A proline in a loop of the target, touched by both antibody chains, was the landmark of this site on the SKP1-like protein from Turnera subulata. The binder was an antibody Fv. The structures were computed, and every change in binding described here was a prediction rather than a measurement.

Target sequence: MSTSSEKMITLLSSDGEEFVVEEAVAFQSQTIKHMIEDGCADQSIPLPNVPGRTLSKVVEYCKKHTSSDENKEPELMAWDVEFTKVDQDTLFDVLLASNFLDIKNLLDLVCQTVAVMIKEIHKTFHIKNDYTAEEEVRRENQWAFE

Starting Fv: VH: QVQLKESGPGLVAPSQSLSITCTVSGFPLMLSDINWVRQPPGKGLEWLGMITHGGSTSYNSALKSRLSISKDNSKSQVFLKMNSLHTDDTARYYCARIEGLQKMYWGQGTTLTVSS VL: DIQMTQSPASLSASVGETVTITCRASGNAHSVLAWYQQKQGKSPQLLVYYAKKLADGVPSRFSGSGSGTQYSLKINSLQPEDFGSYYCQHLFSPPYTFGGGTKLEIK

Computed backbone of the complex, before any changes:
């Protein structure tokens, strides 16, 4: 255990970029927390499926959500909205990274963003196909007991 | 439950080309990284290459001039193509999916025999 | 590219013995290393990932260790079902190369 209240954790991206963060920031990830607590990280925490550009976004989120006490909820929600205004490829990369790293709040945020995108596609599909919601819900089509 | 099923031609002549299909079920292919591995009879495992969820590919450097990996997310299929086959390419070919924490889940594999 | 040198290539042991298999990486594998068991005619089965974490259902007599370029798989108190082939694989960055394998045979 460190004798400093500001223990630093080094994260190693899949392309070799190092990110040095406070332990409290790193502990937003349950995966990283468990690796540290199990003694699996000597010098750095390897993240073989998270490239540096994606890890930078993840670290940005974790820093913001570690430093935001008192839950200034409207300001943090506005920040989250801006944080998700990225291209689709970046959004999926962050989704997969947040799932791998087990960062529930980030995963929930990104999944909600994707769900909104799907809802807009579904709305467009309804206009084009003129199908009822009941007809689309019957996608299981196997059972009539409900 | 994630399942991986390889299918291929079984027997191919030397100098011809191979195409093996990996069908992924139980998880969306568009969120999956898929690897190809082979094992010649009585020999060890050899990593051939991979395709990421985003479509980027990496190949075994000794084989990359002959290998091509592609996919069709809508069909949940990954394709391994290998050109200019030799009898040394006789092996069992596996596809495998990497999960978080770099855990590999393997298909049953399919046997390719390269013989005239 | 990182190459894995696995030793020994073959090993004879009796039930109840303890054995150790090693893998050396030609460059830092960052402890992102897996161990597999393979029975004849079957697909490889994951034993250990991240160098020392046991896969679900793997008996505690298996243990992985190591970091950097040196890794080991230890099998305590061998059981009859432990005989077969073993492989290491590094997984930090592609190519994800395998060790040459170790055939563990009953003495």
């Amino acid at each position: 255990m460190s004798t400093s209240s500001e223990k630093m954790i080094t994260l190693l991206s899949s392309d070799g970029e190092e990110f040095v963060v406070e332990e409290a920031v790193a502990f937003q990830s349950q995966t990283i927390k468990h690796m540290i607590e199990d003694g699996c990280a000597d010098q750095s925490i390897p993240l073989p499926n998270v490239p540096g550009r994606t890890l930078s976004k993840v670290v940005e989120y974790c820093k913001k959500h570690t430093s935001s006490d008192e839950n200034k909820e409207p300001e943090l929600m506005a920040w989250d909205v801006e944080f998700t205004k990225v291209d689709q490829d970046t959004l999926f990369d962050v989704l997969l990274a947040s799932n791998f790293l087990d960062i529930k709040n980030l995963l929930d945020l990104v999944c909600q963003t994707v769900a909104v995108m799907i809802k807009e596609i579904h709305k467009t599909f309804h206009i084009k196909n003129d199908y009822t919601a009941e007809e689309e819900v019957r996608r299981e089509n196997q059972w009539a007991f409900e | 439950q994630v399942q991986l099923k390889e299918s291929g031609p079984g027997l191919v002549a030397p100098s011809q080309s191979l195409s093996i299909t990996c069908t992924v079920s139980g998880f969306p292919l568009m969120l999956s990284d898929i690897n190809w591995v082979r094992q010649p009879p009585g020999k060890g495992l050899e990593w051939l290459g991979m395709i990421t969820h985003g479509g980027s590919t990496s190949y075994n450097s000794a084989l990359k001039s002959r290998l091509s990996i592609s996919k069709d997310n809508s069909k949940s299929q990954v394709f391994l193509k290998m050109n200019s086959l030799h009898t040394d390419d006789t092996a069992r070919y596996y596809c495998a999916r990497i999960e978080g924490l770099q855990k590999m889940y393997w298909g049953q594999g399919t046997t390719l025999t390269v013989s005239s | 590219d990182i190459q894995m040198t696995q030793s020994p290539a073959s090993l004879s042991a009796s039930v109840g013995e303890t054995v150790t298999i090693t893998c050396r990486a030609s460059g830092n594998a960052h402890s992102v290393l897996a161990w597999y068991q393979q029975k004849q005619g079957k697909s490889p089965q994951l034993l250990v990932y991240y160098a020392k974490k046991l896969a679900d259902g793997v008996p505690s007599r298996f243990s992985g260790s190591g970091s950097g370029t040196q890794y080991s798989l230890k099998i305590n108190s061998l059981q009859p079902e432990d005989f077969g082939s073993y492989y290491c694989q590094h997984l930090f960055s592609p190519p994800y190369t395998f060790g040459g394998g170790t055939k563990l045979e009953i003495k």

Numbering runs sequentially along each chain, with H: marking heavy-chain residues, L: light-chain residues and no prefix the target's. The light chain covered that proline, P48, along with P46 and L12, while the heavy chain reached F100 and a helical surface bearing F92, D93 and L96. Each mutant was compared with the parent sequence, the best design up to that point.

In H:L31N+L:V32F, the replaced CDR-H1 leucine had rested on L96 and the CDR-L1 valine on P46 and P48. The mutant was predicted to impair binding severely, and no reliable pose emerged. Asparagine may have been too polar for its patch, or phenylalanine too bulky beside the prolines.

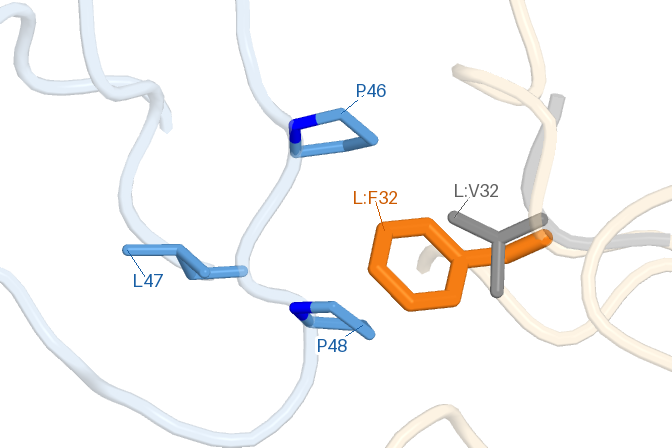
L:V32F, laid onto the parent's pose, is shown near P46, L47 and P48, with the old side chain gray, the new one orange and target residues blue. Only one of the repeated predictions is pictured each time, with dashes for its possible hydrogen bonds; a bond that most other predictions lack is treated as absent in the text.

H:G100R+L:V32I changed a CDR-H3 glycine that grazed F100 and the same valine on the prolines. Predicted binding was essentially unchanged. The arginine lay against F100, hydrogen-bonded to T31 and the N99 backbone, and paired with D102, while isoleucine kept both proline contacts. However, the pose shifted and L:Y50 lost its hydrogen bond to the P46 backbone, perhaps offsetting those gains.

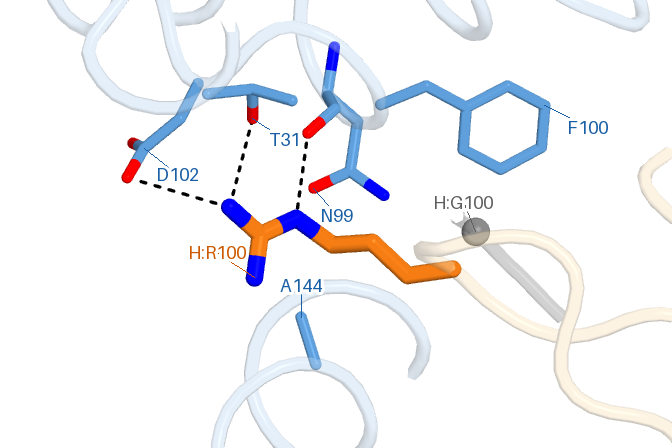
H:G100R is shown with T31, N99, F100 and D102.

H:L101A+L:H30L replaced a CDR-H3 leucine lying against T31 and F100 and a CDR-L1 histidine touching L12. This mutant was less likely to bind, by the model, and could not be placed with confidence. Alanine probably covered too little of F100, although losing the histidine may also have mattered.

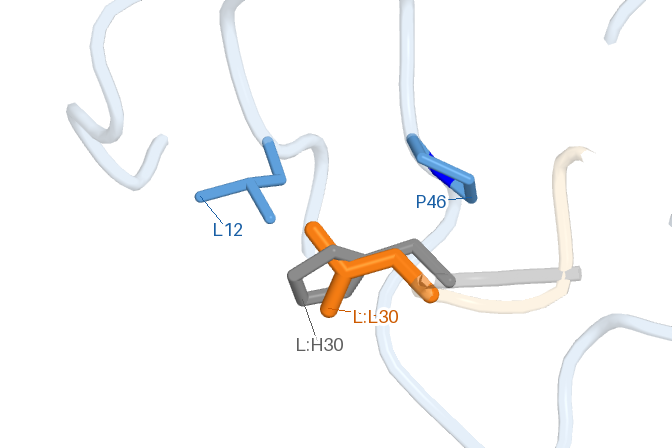
L:H30L is shown with L12 and P46.

H:Q102I+L:F92L altered a CDR-H3 glutamine resting on P48 and a CDR-L3 phenylalanine spanning L12, P46 and P48. The pair was expected to reduce affinity sharply. No dependable pose was found, but both new side chains were branched and may have fitted poorly around P48.

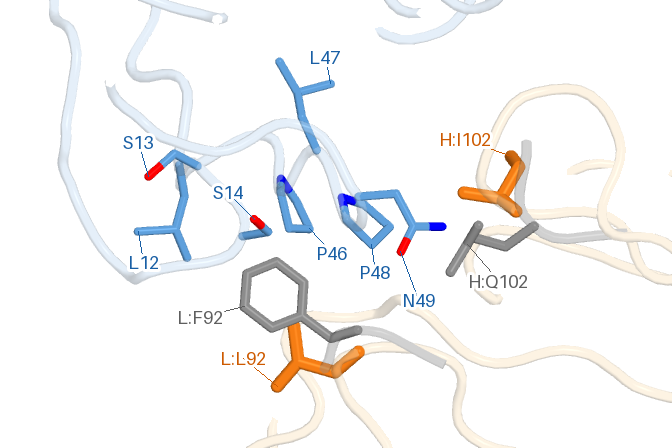
L:F92L and H:Q102I are shown with L12, P46, P48 and N49.

H:Q102P+L:Y50S changed that glutamine together with the CDR-L2 tyrosine, which lay on M35 and P46 and hydrogen-bonded to the P46 backbone. By the model, binding became far less likely, and the pose was uncertain. Serine presumably could not replace the tyrosine's surface or reach, and proline may have strained CDR-H3.

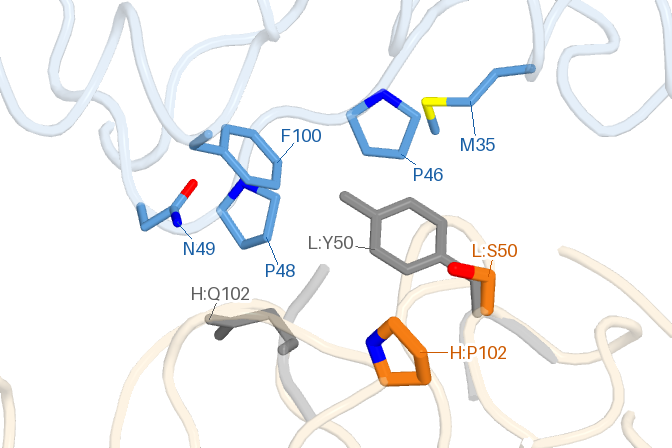
L:Y50S and H:Q102P, laid onto the parent's pose, are shown near M35, P46 and P48.

H:Q102T+L:K53S removed the glutamine on P48 and a CDR-L2 lysine that formed a salt bridge with D38. These replacements were predicted to impair binding and gave no trustworthy pose. Serine was probably too short to reach D38, though every mutant lacking H:Q102 had also fared poorly.

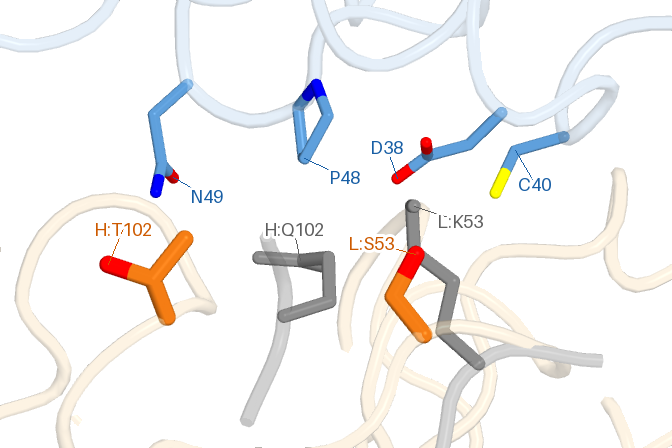
L:K53S and H:Q102T are shown with D38, C40, P48 and N49.

H:L101D+L:Y50S took away the leucine on T31 and F100 and the tyrosine on M35 and P46. A large drop in affinity was expected, and the complex could not be modelled reliably. A carboxylate beside F100 would be costly to bury, and the tyrosine's loss was again a suspect.

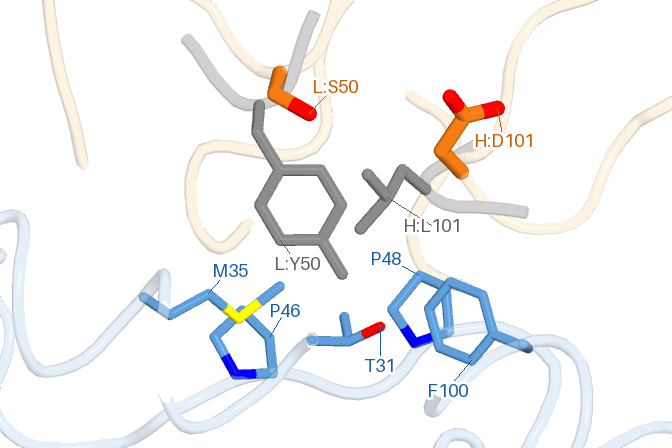
L:Y50S and H:L101D are shown with T31, M35, P46 and F100.

H:E99R+L:F92M changed a CDR-H3 glutamate with no stable target contact and the phenylalanine over L12, P46 and P48. The mutant was predicted to improve binding and became the parent sequence. In a shifted pose, arginine rested against E146 and hydrogen-bonded to the backbones of W143 and E146, while flexible methionine kept the phenylalanine's partners. Reversing the charge plausibly suited the target's acidic C-terminus, but neither replacement was tested alone.

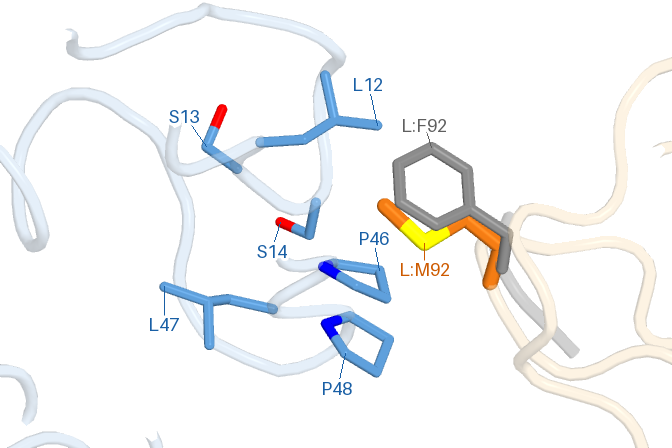
L:F92M is shown with L12, S14, P46 and P48.

H:P28L+H:G54R replaced a CDR-H1 proline lying on E140 and W143 and a CDR-H2 glycine without a lasting contact. By the model, this mutant was more likely to bind, and both replacements were carried forward. The leucine's backbone hydrogen-bonded to E140, probably through the amide hydrogen that proline lacks. The arginine formed salt bridges with D89 and D93, which may have outweighed repulsion from nearby R53. Elsewhere, H:K103 gained a hydrogen bond to the E146 backbone.

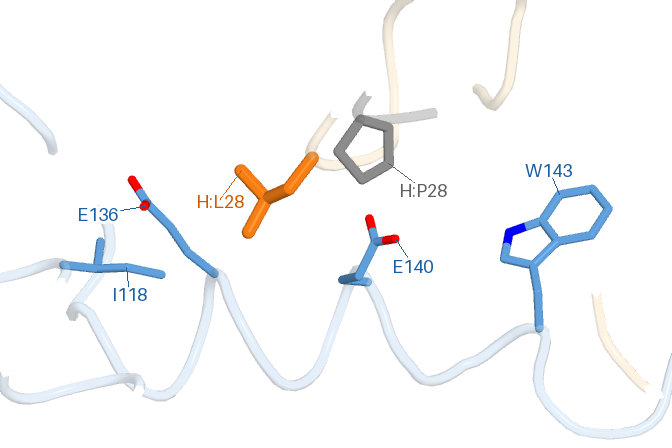
H:P28L is shown with I118, E136, E140 and W143.

H:R97P+H:G100L altered two CDR-H3 residues, an arginine paired with E140 and a glycine that brushed F100, W143 and A144. They were expected to reduce affinity. Leucine settled against N99, F100 and A144, but proline made no stable contact and the H:K103 hydrogen bond disappeared. The added packing apparently could not make up for a lost salt bridge or an altered loop.

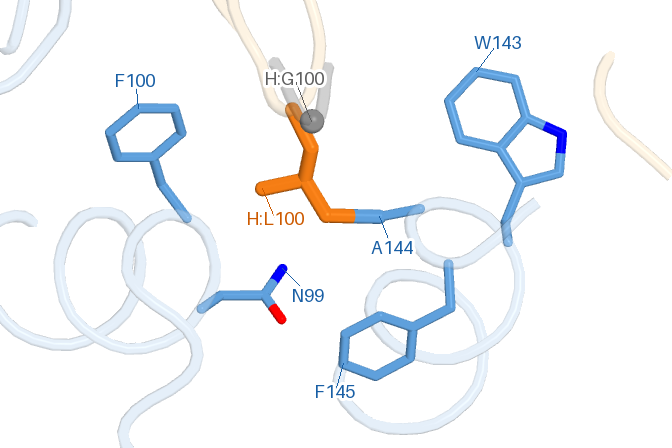
H:G100L is shown with N99, F100, W143 and A144.

H:L31Y+L:L91F enlarged the CDR-H1 leucine, now on F92 and L95, and a CDR-L3 leucine that only skimmed P48. The model rated binding less likely. Tyrosine kept F92 but exchanged L95 for E140, and phenylalanine still only skimmed P48. H:Q102 lost P48 and H:K103 its hydrogen bond, suggesting that the extra bulk disturbed the fit.

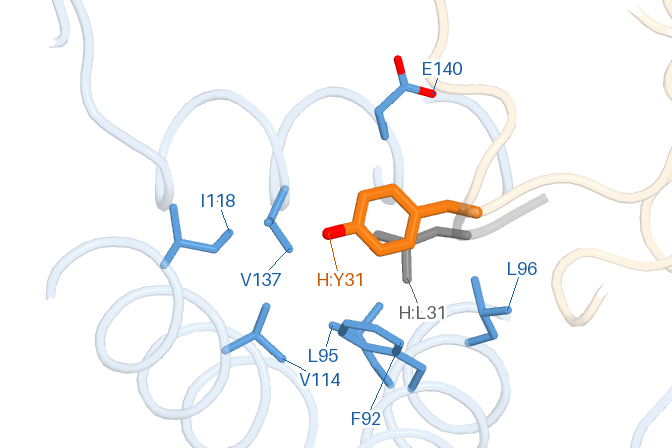
H:L31Y is shown with F92, L95, L96 and E140.

H:L101Y+L:Y96G changed the leucine on F100 and a CDR-L3 tyrosine with no persistent target contact. Affinity was expected to stay about the same. The new tyrosine covered both F100 and P48, while H:Q102 left P48 and the glycine made no stable contact. Position H:101 thus seemed to have room for a ring, with one P48 contact traded for another.

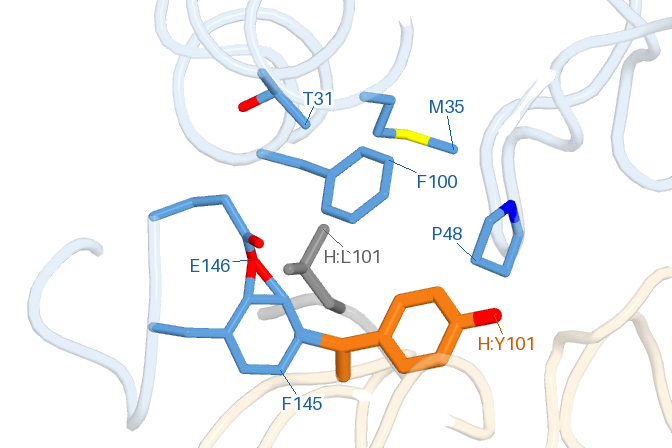
H:L101Y is shown with T31, M35, P48 and F100.

H:F27Y+L:V32R replaced a CDR-H1 phenylalanine at the edge of E140 and the valine on P46 and P48. The combination was predicted to impair binding greatly and left the pose unresolved. A long, charged side chain against the prolines seemed the likelier cause, though the added hydroxyl could not be excluded.

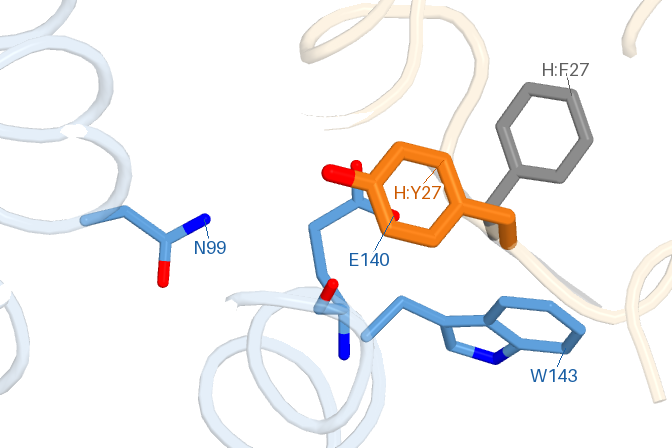
H:F27Y, laid onto the parent's pose, is shown near N99, E140 and W143.

H:I98Y+L:K53Y changed a CDR-H3 isoleucine in marginal contact with N49 and the lysine paired with D38. This mutant was expected to enhance affinity greatly and took over as the parent sequence. L:Y53 both lay against D38 and hydrogen-bonded to it, so a charge was apparently unnecessary there. H:Y98 had no stable target contact but may have helped shape the loop. H:L101 gained P48 and L:Y50 gained F100, possibly tightening the nonpolar center, although the H:Q102 contact with P48 and the H:K103 hydrogen bond were lost.

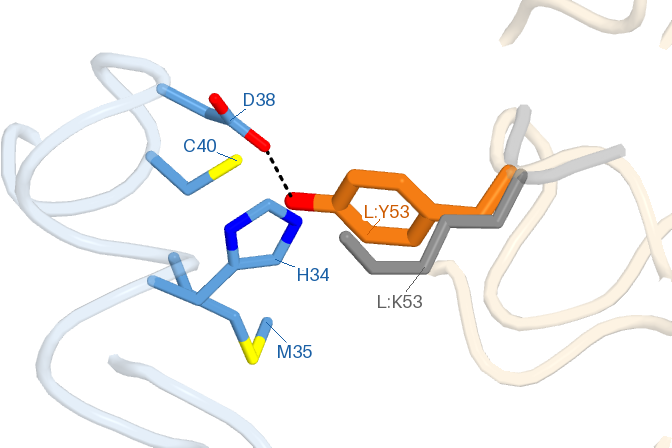
L:K53Y is shown with H34, M35, D38 and C40.

H:R99E+L:M92F restored the starting residues in place of the arginine, now resting on W143, and the methionine over L12, P46 and P48. The mutant was far less likely to bind, by the model. Glutamate only brushed F100 and W143, and phenylalanine touched S14 instead of P48. L:Y50 also lost P48 and F100, and H:M30 lost I121. This supported the value of the earlier pair without separating its members.

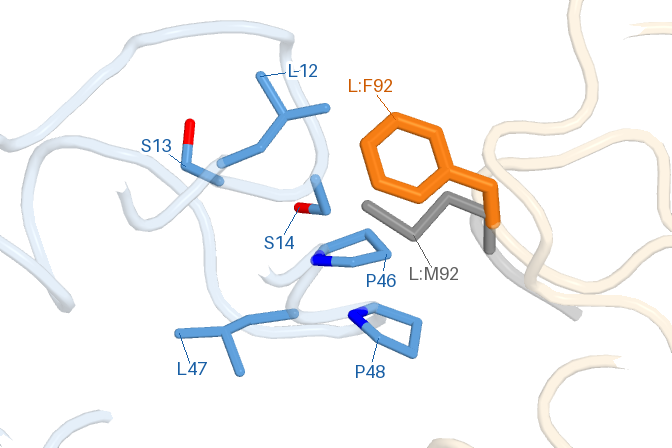
L:M92F is shown with L12, S14, P46 and P48.

H:G26H+L:V32F replaced a CDR-H1 glycine that grazed E140 and the valine on the two prolines. A steep loss of affinity was expected, and no credible pose was obtained. Both mutants carrying L:V32F fared very poorly, which suggested crowding at the prolines, though each had a second replacement.

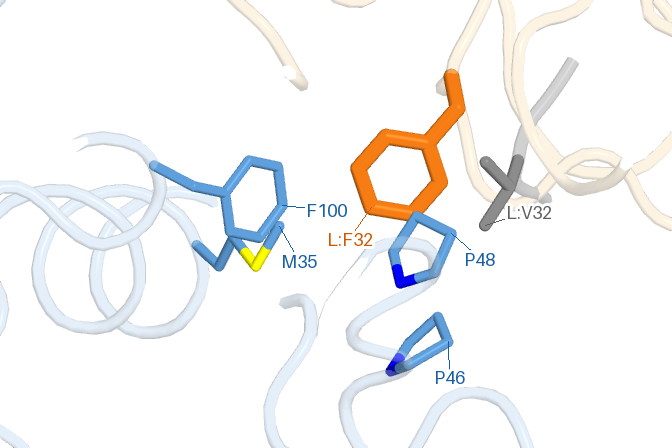
L:V32F is shown with M35, P46, P48 and F100.

The best design overall carried H:P28L+H:G54R+H:I98Y+H:E99R+L:K53Y+L:F92M. It was predicted to bind far better than the starting Fv, with a confidently modelled interface.

Final Fv: VH: QVQLKESGPGLVAPSQSLSITCTVSGFLLMLSDINWVRQPPGKGLEWLGMITHRGSTSYNSALKSRLSISKDNSKSQVFLKMNSLHTDDTARYYCARYRGLQKMYWGQGTTLTVSS VL: DIQMTQSPASLSASVGETVTITCRASGNAHSVLAWYQQKQGKSPQLLVYYAKYLADGVPSRFSGSGSGTQYSLKINSLQPEDFGSYYCQHLMSPPYTFGGGTKLEIK

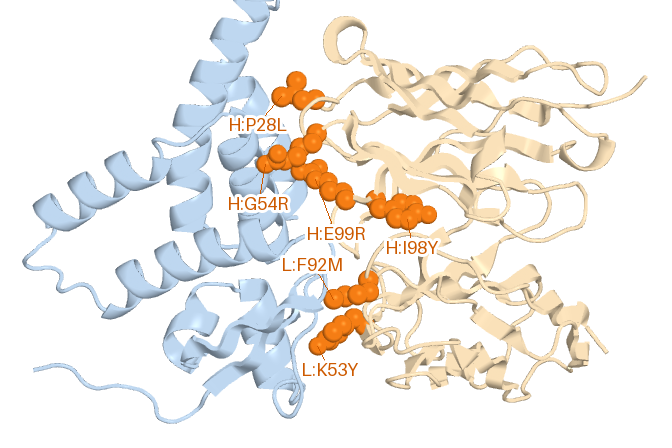
The whole final complex is shown with the target pale blue, the binder pale orange and the side chains that differ from the start as orange spheres.

The predictions favored close nonpolar packing on P46, P48 and F100, bearing in mind that every replacement was judged as part of a pair. That meant valine or isoleucine at L:32, tyrosine at L:50, methionine at L:92, and leucine or tyrosine at H:101, with L:H30 on L12 and H:M30 and H:L31 on F92. Around this center they favored partners for the acidic residues: H:R54 for D89 and D93, H:H53 for D93, H:R97 and the H:L28 backbone for E140, and L:Y53 for D38. Arginine at H:99, beside W143, and tyrosine at H:98 completed the preferred set. The predictions argued against bulk or charge at L:32, serine at L:50 or L:53, alanine or aspartate at H:101, asparagine or tyrosine at H:31, and proline at H:97, and they gave no support to replacing H:Q102.